# Designing a minibinder against a CHAP domain-containing protein

The target was a CHAP domain-containing protein from Bacillota, and the sequence used may represent just one of its domains.

Target sequence: MYYSGNILVIEIAKNEIGNKGGEKYWRWYGFNQRVNWCAIFLSWCANESGTINDTIPRFSLCTDGVKWYKDHSKWKNKSYIPQTGDIIFFDWNGDGHVQHVGIVEKVENDKVYTIEGNSKDEVRNKNYSLTNKSIYGYGSVN

Starting binder sequence: DVVDEILEIARLLSELMAEEAAKKNGGLSKEEVDDIADRFEDIFQNALQEFMEKKFKKKKKKKKKQ

Predicted complex (target, then binder):
Amino acid sequence: MYYSGNILVIEIAKNEIGNKGGEKYWRWYGFNQRVNWCAIFLSWCANESGTINDTIPRFSLCTDGVKWYKDHSKWKNKSYIPQTGDIIFFDWNGDGHVQHVGIVEKVENDKVYTIEGNSKDEVRNKNYSLTNKSIYGYGSVN
Amino acid sequence: DVVDEILEIARLLSELMAEEAAKKNGGLSKEEVDDIADRFEDIFQNALQEFMEKKFKKKKKKKKKQ
Repeated sequence: MYYSGNILVIEIAKNEIGNKGGEKYWRWYGFNQRVNWCAIFLSWCANESGTINDTIPRFSLCTDGVKWYKDHSKWKNKSYIPQTGDIIFFDWNGDGHVQHVGIVEKVENDKVYTIEGNSKDEVRNKNYSLTNKSIYGYGSVN
Repeated sequence: DVVDEILEIARLLSELMAEEAAKKNGGLSKEEVDDIADRFEDIFQNALQEFMEKKFKKKKKKKKKQ
């Protein structure tokens, strides 16, 4: 039997839902002023769970995260149906450039449910159709 | 300071553009307008952050002695 290596990451991320501004995360990462913190948030959760640079890289830029999963042969295109603990990446304007990232909580009824840092400057639980055009791809935990 | 001000301007512009889209399309909900604004802000902030981080890396390389 095999389990997702990011279950604790998800539980840690859930405890952060509702937090605003991201200061805890981007200051921990080493910035002294507000930056885009969706990637930093996942790095923070991975650090708290003891899995940083194992299942989730330490990264501040979404593009670095995509590269990491590709370099480790764990990248999945947008047609892949994700599993709990996979990392979901978004391209909002469809130009092939990644802008946002979250962690997959579950897949249910053709929707992917996520926990995301820096969603309207807040840690939020969201959901998207599995066929949402903004989905860029996934980083697999397996 | 300047980076913070630029980001605030980007946020305000994103909201204005989302409001104009709502007027043009005849009744997007407040939630839909907010989502559009948030996504537009993400596009701008991500591009700025990538630019700034690349510049910071270049400055570190220039300061290293050969």

The site consisted mostly of loops, including target residues G30 to N36, S60, L61, W92, N93, H97, V98 and K120, with Q99 and H100 on a strand. The 66-residue minibinder initially met this surface mainly through its second helix.

All structures and binding outcomes described here were computed, and none was measured experimentally. Each mutant was compared with the parent, meaning the best design up to that point. Residues belong to the binder unless identified as the target's.

## 1. R39Y, I43L, Q45N and E53Y

Together, R39Y, I43L, Q45N and E53Y reduced predicted binding and were discarded. In the parent's second helix, R39 and I43 lay against target W92, Q45 met target N36, and E53 hydrogen-bonded to target S60. The mutant could not be placed reliably on the target, so its contacts were unknown and no single substitution could be blamed.

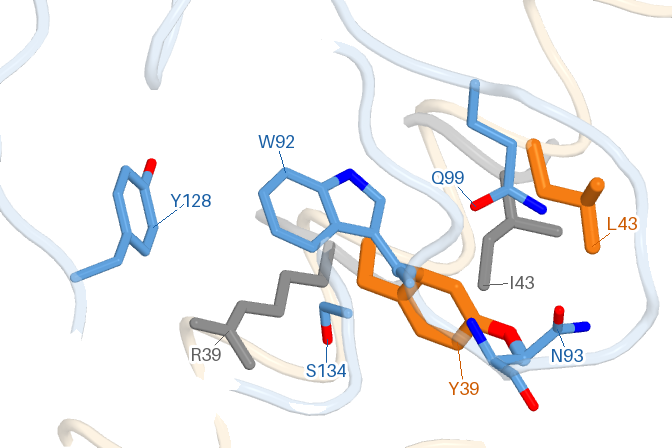
R39Y and I43L near target W92, N93 and Q99, with old side chains in gray, new ones in orange and target residues in blue. The close-ups each come from a single predicted structure, whose polar contacts are dashed; only those that persist from model to model count as bonds in the text.

## 2. R39Q

R39Q improved predicted binding, and this mutant became the parent. Both arginine and glutamine rested against target W92, so the contacts did not explain the gain. Possibly a shorter, neutral side chain was easier to accommodate beside the indole ring.

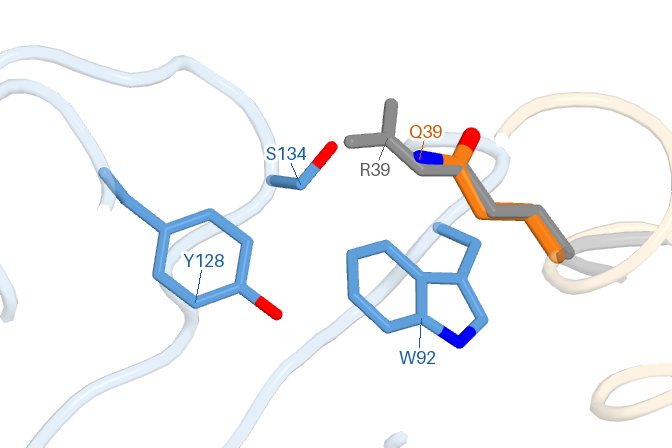
R39Q beside target W92, Y128 and S134.

## 3. V3R

With V3R, predicted binding was essentially unchanged, and valine stayed. In the first helix, V3 touched target Q33. Arginine kept that contact and added a hydrogen bond to the backbone of target R34. The cost of ordering a long, positive side chain near another arginine may have cancelled the benefit.

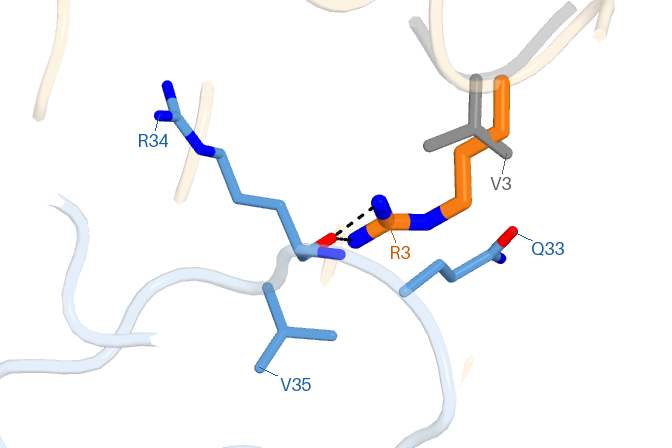
V3R with target Q33, R34 and V35.

## 4. D1E, N46H, E50W and E53S

The combination of D1E, N46H, E50W and E53S was expected to hurt binding greatly and was dropped. D1 had only grazed target Q33, but the other residues made hydrogen bonds from the second helix: N46 to the backbone of target V98, E50 to target H97, and E53 to target S60. No dependable bound arrangement emerged for the mutant, leaving the cause unresolved.

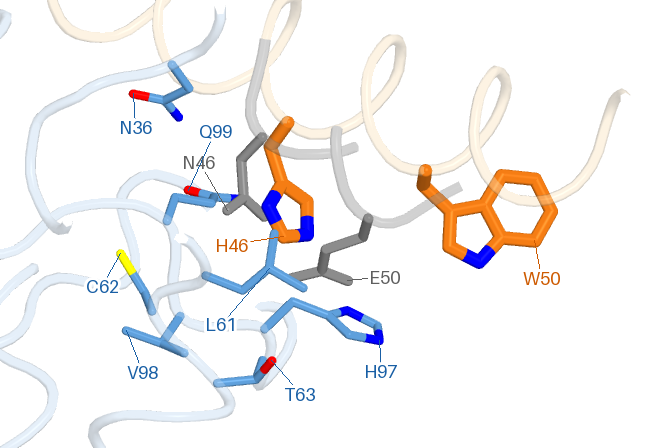
N46H and E50W near target L61, H97, V98 and Q99.

## 5. N46D

N46D alone sharply reduced predicted binding and was not kept. N46 had hydrogen-bonded to the backbone of target V98 and lain against target Q99, whereas the mutant's placement was uncertain. Aspartate is about the size of asparagine but is charged and lacks its donor group. A negative charge was probably poorly tolerated so close to the target backbone.

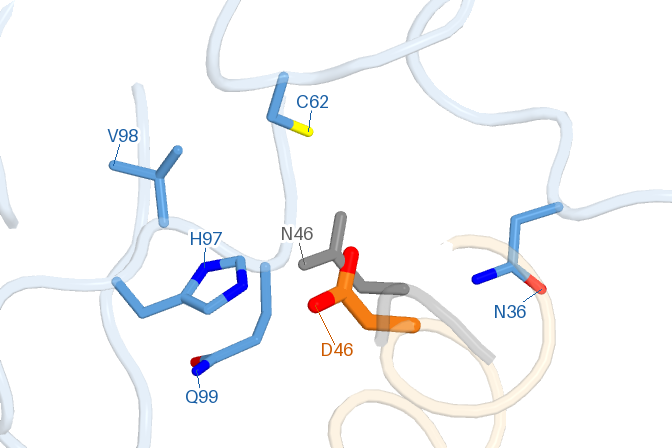
N46D among target N36, H97, V98 and Q99.

## 6. L7Y and D38G

Pairing L7Y with D38G improved predicted binding, and both were carried forward. L7, in the first helix, had scarcely reached target R34. Tyrosine lay along target R34 and V35 and hydrogen-bonded to the backbone of target N36. In the second helix, glycine gave up the hydrogen bond from D38 to the backbone of target K120. Elsewhere, D42 gained contact with target H100, while E50 lost contact with target L61. Tyrosine's longer reach was a plausible source of the gain, but neither substitution was tested alone.

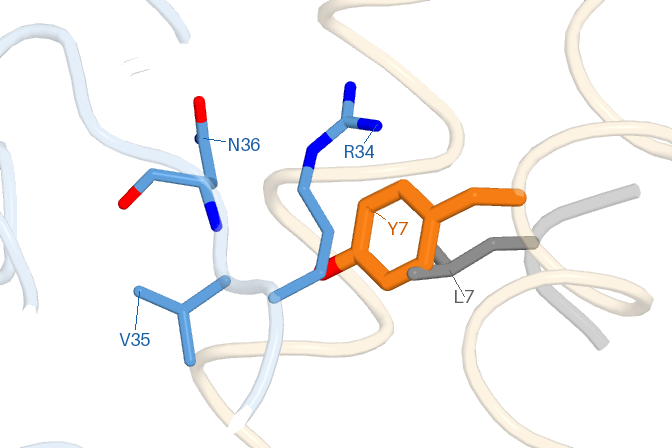
L7Y alongside target R34, V35 and N36.

## 7. D4E, N46Y, E50K and E53V

D4E, N46Y, E50K and E53V were jointly expected to help binding, and all four entered the parent. The longer E4 formed a salt bridge with target R34, which aspartate had only brushed. Y46 exchanged asparagine's backbone hydrogen bond for contact across target H97, V98 and Q99. K50 lost the hydrogen bond to target H97, and V53 lost the one to target S60 while staying against target L61.

Nearby, Q45 gained a hydrogen bond to target N36 and M52 settled against target Q33 and V35, although Q49 lost contact with target V35. The new interactions apparently outweighed those lost, but the credit could not be divided.

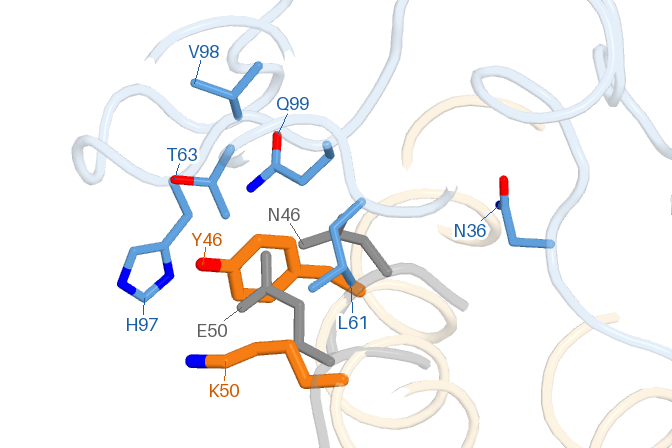
N46Y and E50K with target L61, H97, V98 and Q99.

## 8. F56H and K64L

Predicted binding was reduced by F56H with K64L, so the parent stood. Like phenylalanine, H56 sat against target G30 and F31, and position 64, farther along the second helix, had no lasting contact in either form. Y46 even gained a hydrogen bond to target H97. The contacts gave no clear explanation, though a more polar ring at 56 may have suited that patch less well.

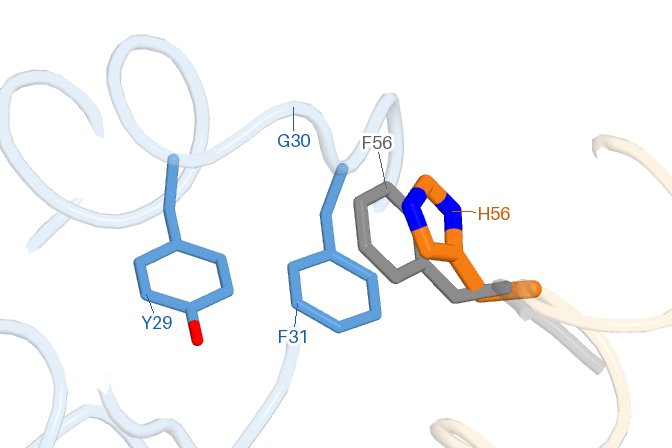
F56H near target Y29, G30 and F31.

## 9. E4P and E15K

E4P and E15K greatly reduced predicted binding and were rejected. Both first-helix glutamates had formed salt bridges, E4 with target R34 and E15 with target K120, and neither replacement held a steady contact. A new salt bridge between R11 and target D121 did not make up the difference. Lost charge pairing was a likely cause, and proline may also have altered the start of the helix.

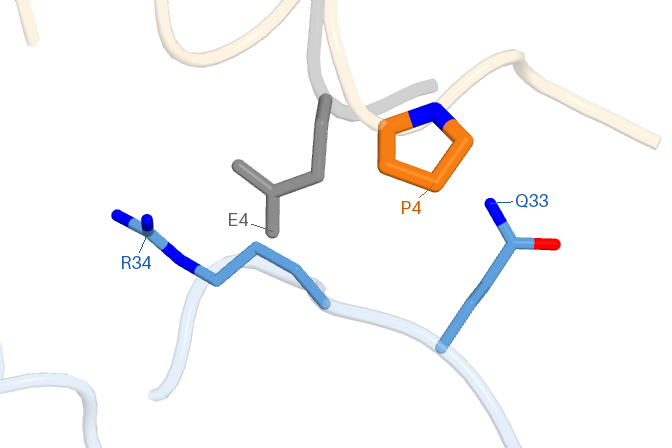
E4P beside target Q33 and R34.

## 10. R11K and M52L

Combining R11K with M52L caused a large drop in predicted binding, and neither was retained. Position 11 had no persistent target contact before or after. M52 had spanned target Q33 and V35, whereas leucine reached only the latter. E8 gained a salt bridge with target R34, without rescuing the mutant. Branched leucine may have fitted this loop less well than flexible methionine, although an indirect effect of R11K remained possible.

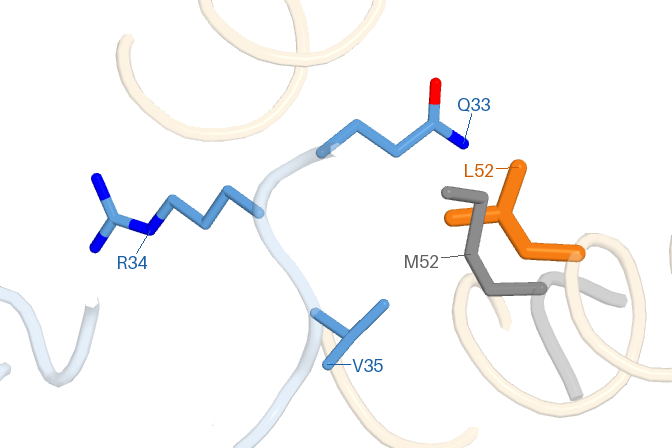
M52L with target Q33, R34 and V35.

## 11. Y7W, Q39W, M52T and F56S

Y7W, Q39W, M52T and F56S were together expected to hurt binding severely and were set aside. In the parent, Y7, M52 and F56 covered much of the target loop from G30 to V35, and Q39 met target W92. The mutant yielded no trustworthy complex. Larger rings could have crowded the interface while the smaller residues left the loop uncovered, but these effects could not be separated.

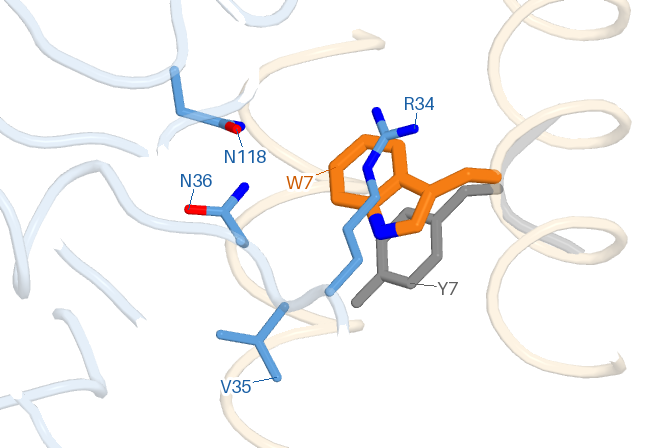
Y7W, with the mutant laid onto the parent's pose, near target R34, V35 and N36.

## 12. F56H

On its own, F56H strongly reduced predicted binding, and phenylalanine stayed. Histidine still touched target G30 and F31 and added a hydrogen bond to the backbone of target G30. This suggested that a nonpolar ring was worth more here than an extra polar bond. The loss was larger than in mutant 8, which also carried K64L, but position 64 made no contact that could explain the difference.

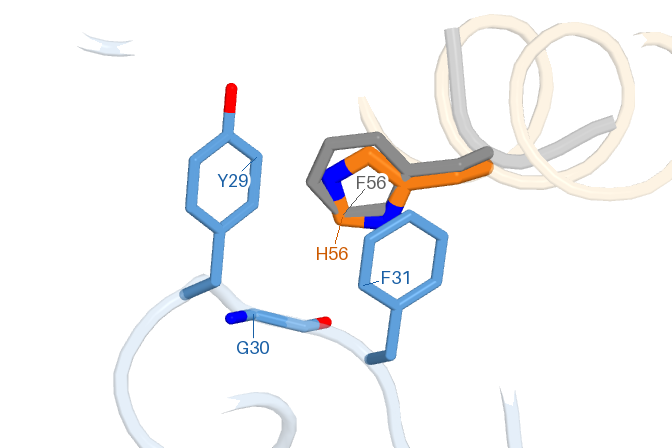
F56H beside target Y29, G30 and F31.

## 13. G38L

G38L was expected to hurt binding and was not adopted. Glycine had made only glancing contact with target K120, while leucine pressed against target S119 and K120. Added contact therefore did not guarantee a gain. The helix may have sat more comfortably against this loop without a side chain at 38, consistent with the result for D38G in mutant 6.

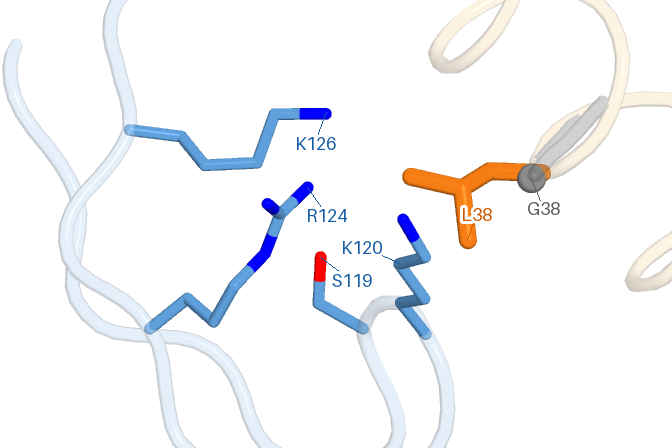
G38L near target S119, K120, R124 and K126.

## 14. D42P, Q45R, Q49F and K50R

With D42P, Q45R, Q49F and K50R, predicted binding fell steeply, and the parent was retained. D42 had hydrogen-bonded to target W92 and H100, Q45 to target N36 and N118, and Q49 to the backbone of target N36 and S60. K50 had only skimmed target L61. The mutant's position could not be established. Disruption of this polar network and a proline in mid-helix were both plausible causes.

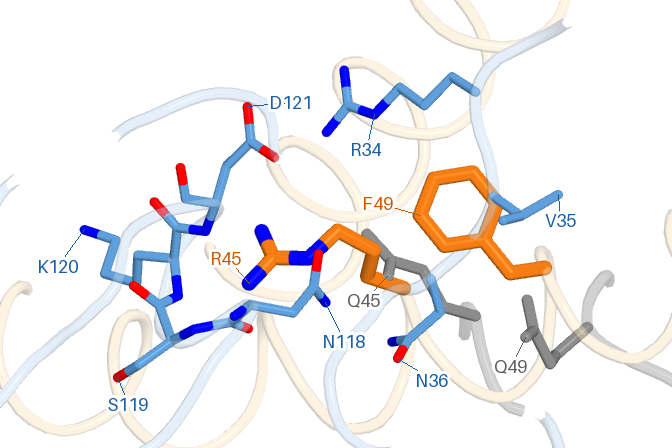
Q49F and Q45R, with the mutant laid onto the parent's pose, near target V35, N36 and N118.

## 15. D42S

The single substitution D42S reduced predicted binding and was discarded. Serine preserved the hydrogen bond to target W92 and added one to the backbone of target Q99, but no longer engaged target H100. Q45 also lost its bond to target N36. Aspartate's branched carboxylate seemed better able than a lone hydroxyl to bridge the target's tryptophan and histidine.

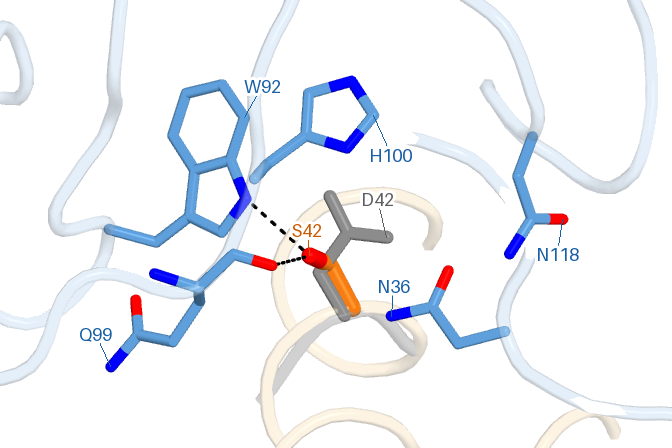
D42S among target N36, W92, Q99 and H100.

## 16. I43H

I43H lowered predicted binding by a wide margin, so isoleucine remained. I43 had nestled against target W92, N93 and Q99. Histidine replaced that packing with a hydrogen bond to target N93, and Y46 lost contact with target V98. A flat, polar ring probably could not fill the space as the branched hydrocarbon had.

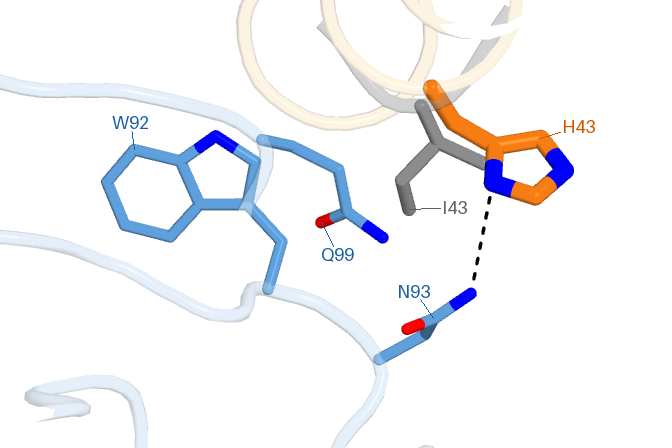
I43H with target W92, N93 and Q99.

## 17. E4Y and F56S

E4Y plus F56S was expected to hurt binding greatly and was not carried forward. The substitutions removed the carboxylate that paired with target R34 and the ring that covered target G30 and F31. The modelled complex was too uncertain to reveal new contacts. Either loss could have mattered, in keeping with mutants 9 and 12.

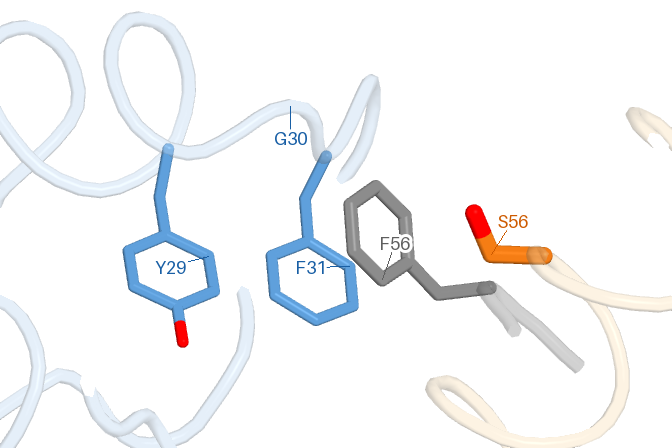
F56S near target Y29, G30 and F31.

## 18. D35I and Q45L

D35I and Q45L left predicted binding about the same, and the parent was kept. I35 still touched target K126 but lacked aspartate's salt bridge, and L45 gave up the hydrogen bonds to target N36 and N118. I43 also lost contact with target Q99. Meanwhile, Y7 hydrogen-bonded to target N36, K50 leaned on target L61, and V53 met target S60. These gains may have compensated, or the original polar contacts may have contributed little overall.

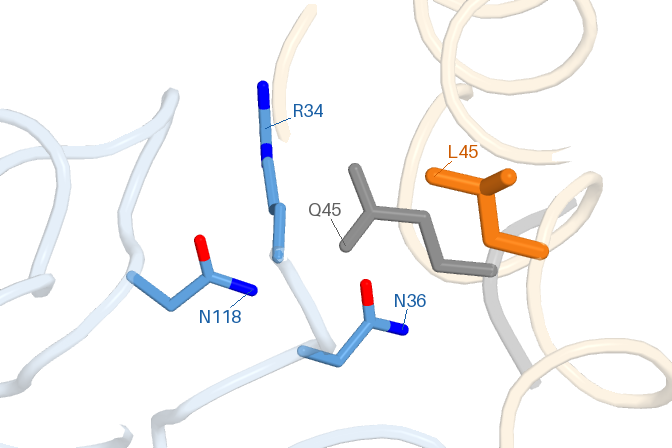
Q45L beside target R34, N36 and N118.

## 19. V3S, I43Q, K50W and M52Y

Together, V3S, I43Q, K50W and M52Y greatly reduced predicted binding and were rejected. S3 and Q43 kept their predecessors' contacts and added hydrogen bonds to the backbone of target R34 and to target N93, respectively. Y52 extended methionine's contacts to target F31, while W50 lost lysine's faint contact with target L61. As with I43H, Y46 lost contact with target V98. A polar residue at 43 may thus have disturbed neighbouring packing, though this mutant did not isolate that effect.

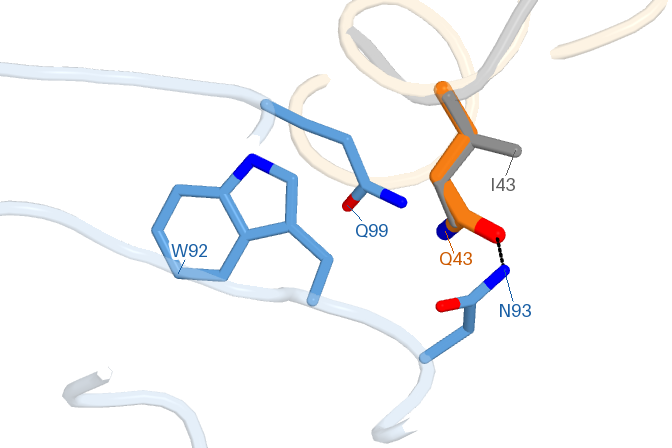
I43Q with target W92, N93 and Q99.

## The best design and what the predictions favored

Mutant 7 was the best design overall, with predicted binding greatly improved over the start and a confidently modelled interface. It carried D4E, L7Y, D38G, R39Q, N46Y, E50K and E53V.

Final binder sequence: DVVEEIYEIARLLSELMAEEAAKKNGGLSKEEVDDIAGQFEDIFQYALQKFMVKKFKKKKKKKKKQ

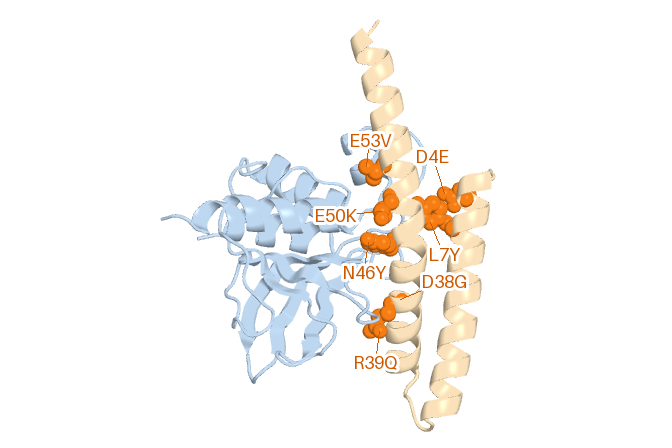
The whole final complex, with the target in pale blue, the binder in pale orange and side chains that differ from the start as orange spheres.

The predictions favored a second helix that combined close packing with well-placed polar groups. Single substitutions gave the clearest support for neutral Q39 beside target W92, a carboxylate at 42 bridging target W92 and H100, nonpolar I43 against target W92, N93 and Q99, and a nonpolar ring at 56 over target G30 and F31. Glycine was preferred to leucine at 38.

Evidence from combined substitutions was less direct. It favored tyrosine at 46 along target H97 to Q99, tyrosine at 7 and methionine at 52 around target V35, and glutamine at 49 bonding to the target backbone. It also supported glutamates at 4 and 15, opposite target R34 and K120. Position 3 tolerated a change, as did 35 and 45 together.

The predictions disfavored aspartate at 46, histidine at 43 or 56, and both combinations containing a helix proline. Extra hydrogen bonds repeatedly failed to improve predicted binding, so the favored approach was to preserve nonpolar fit and complementary charge before adding polar contacts.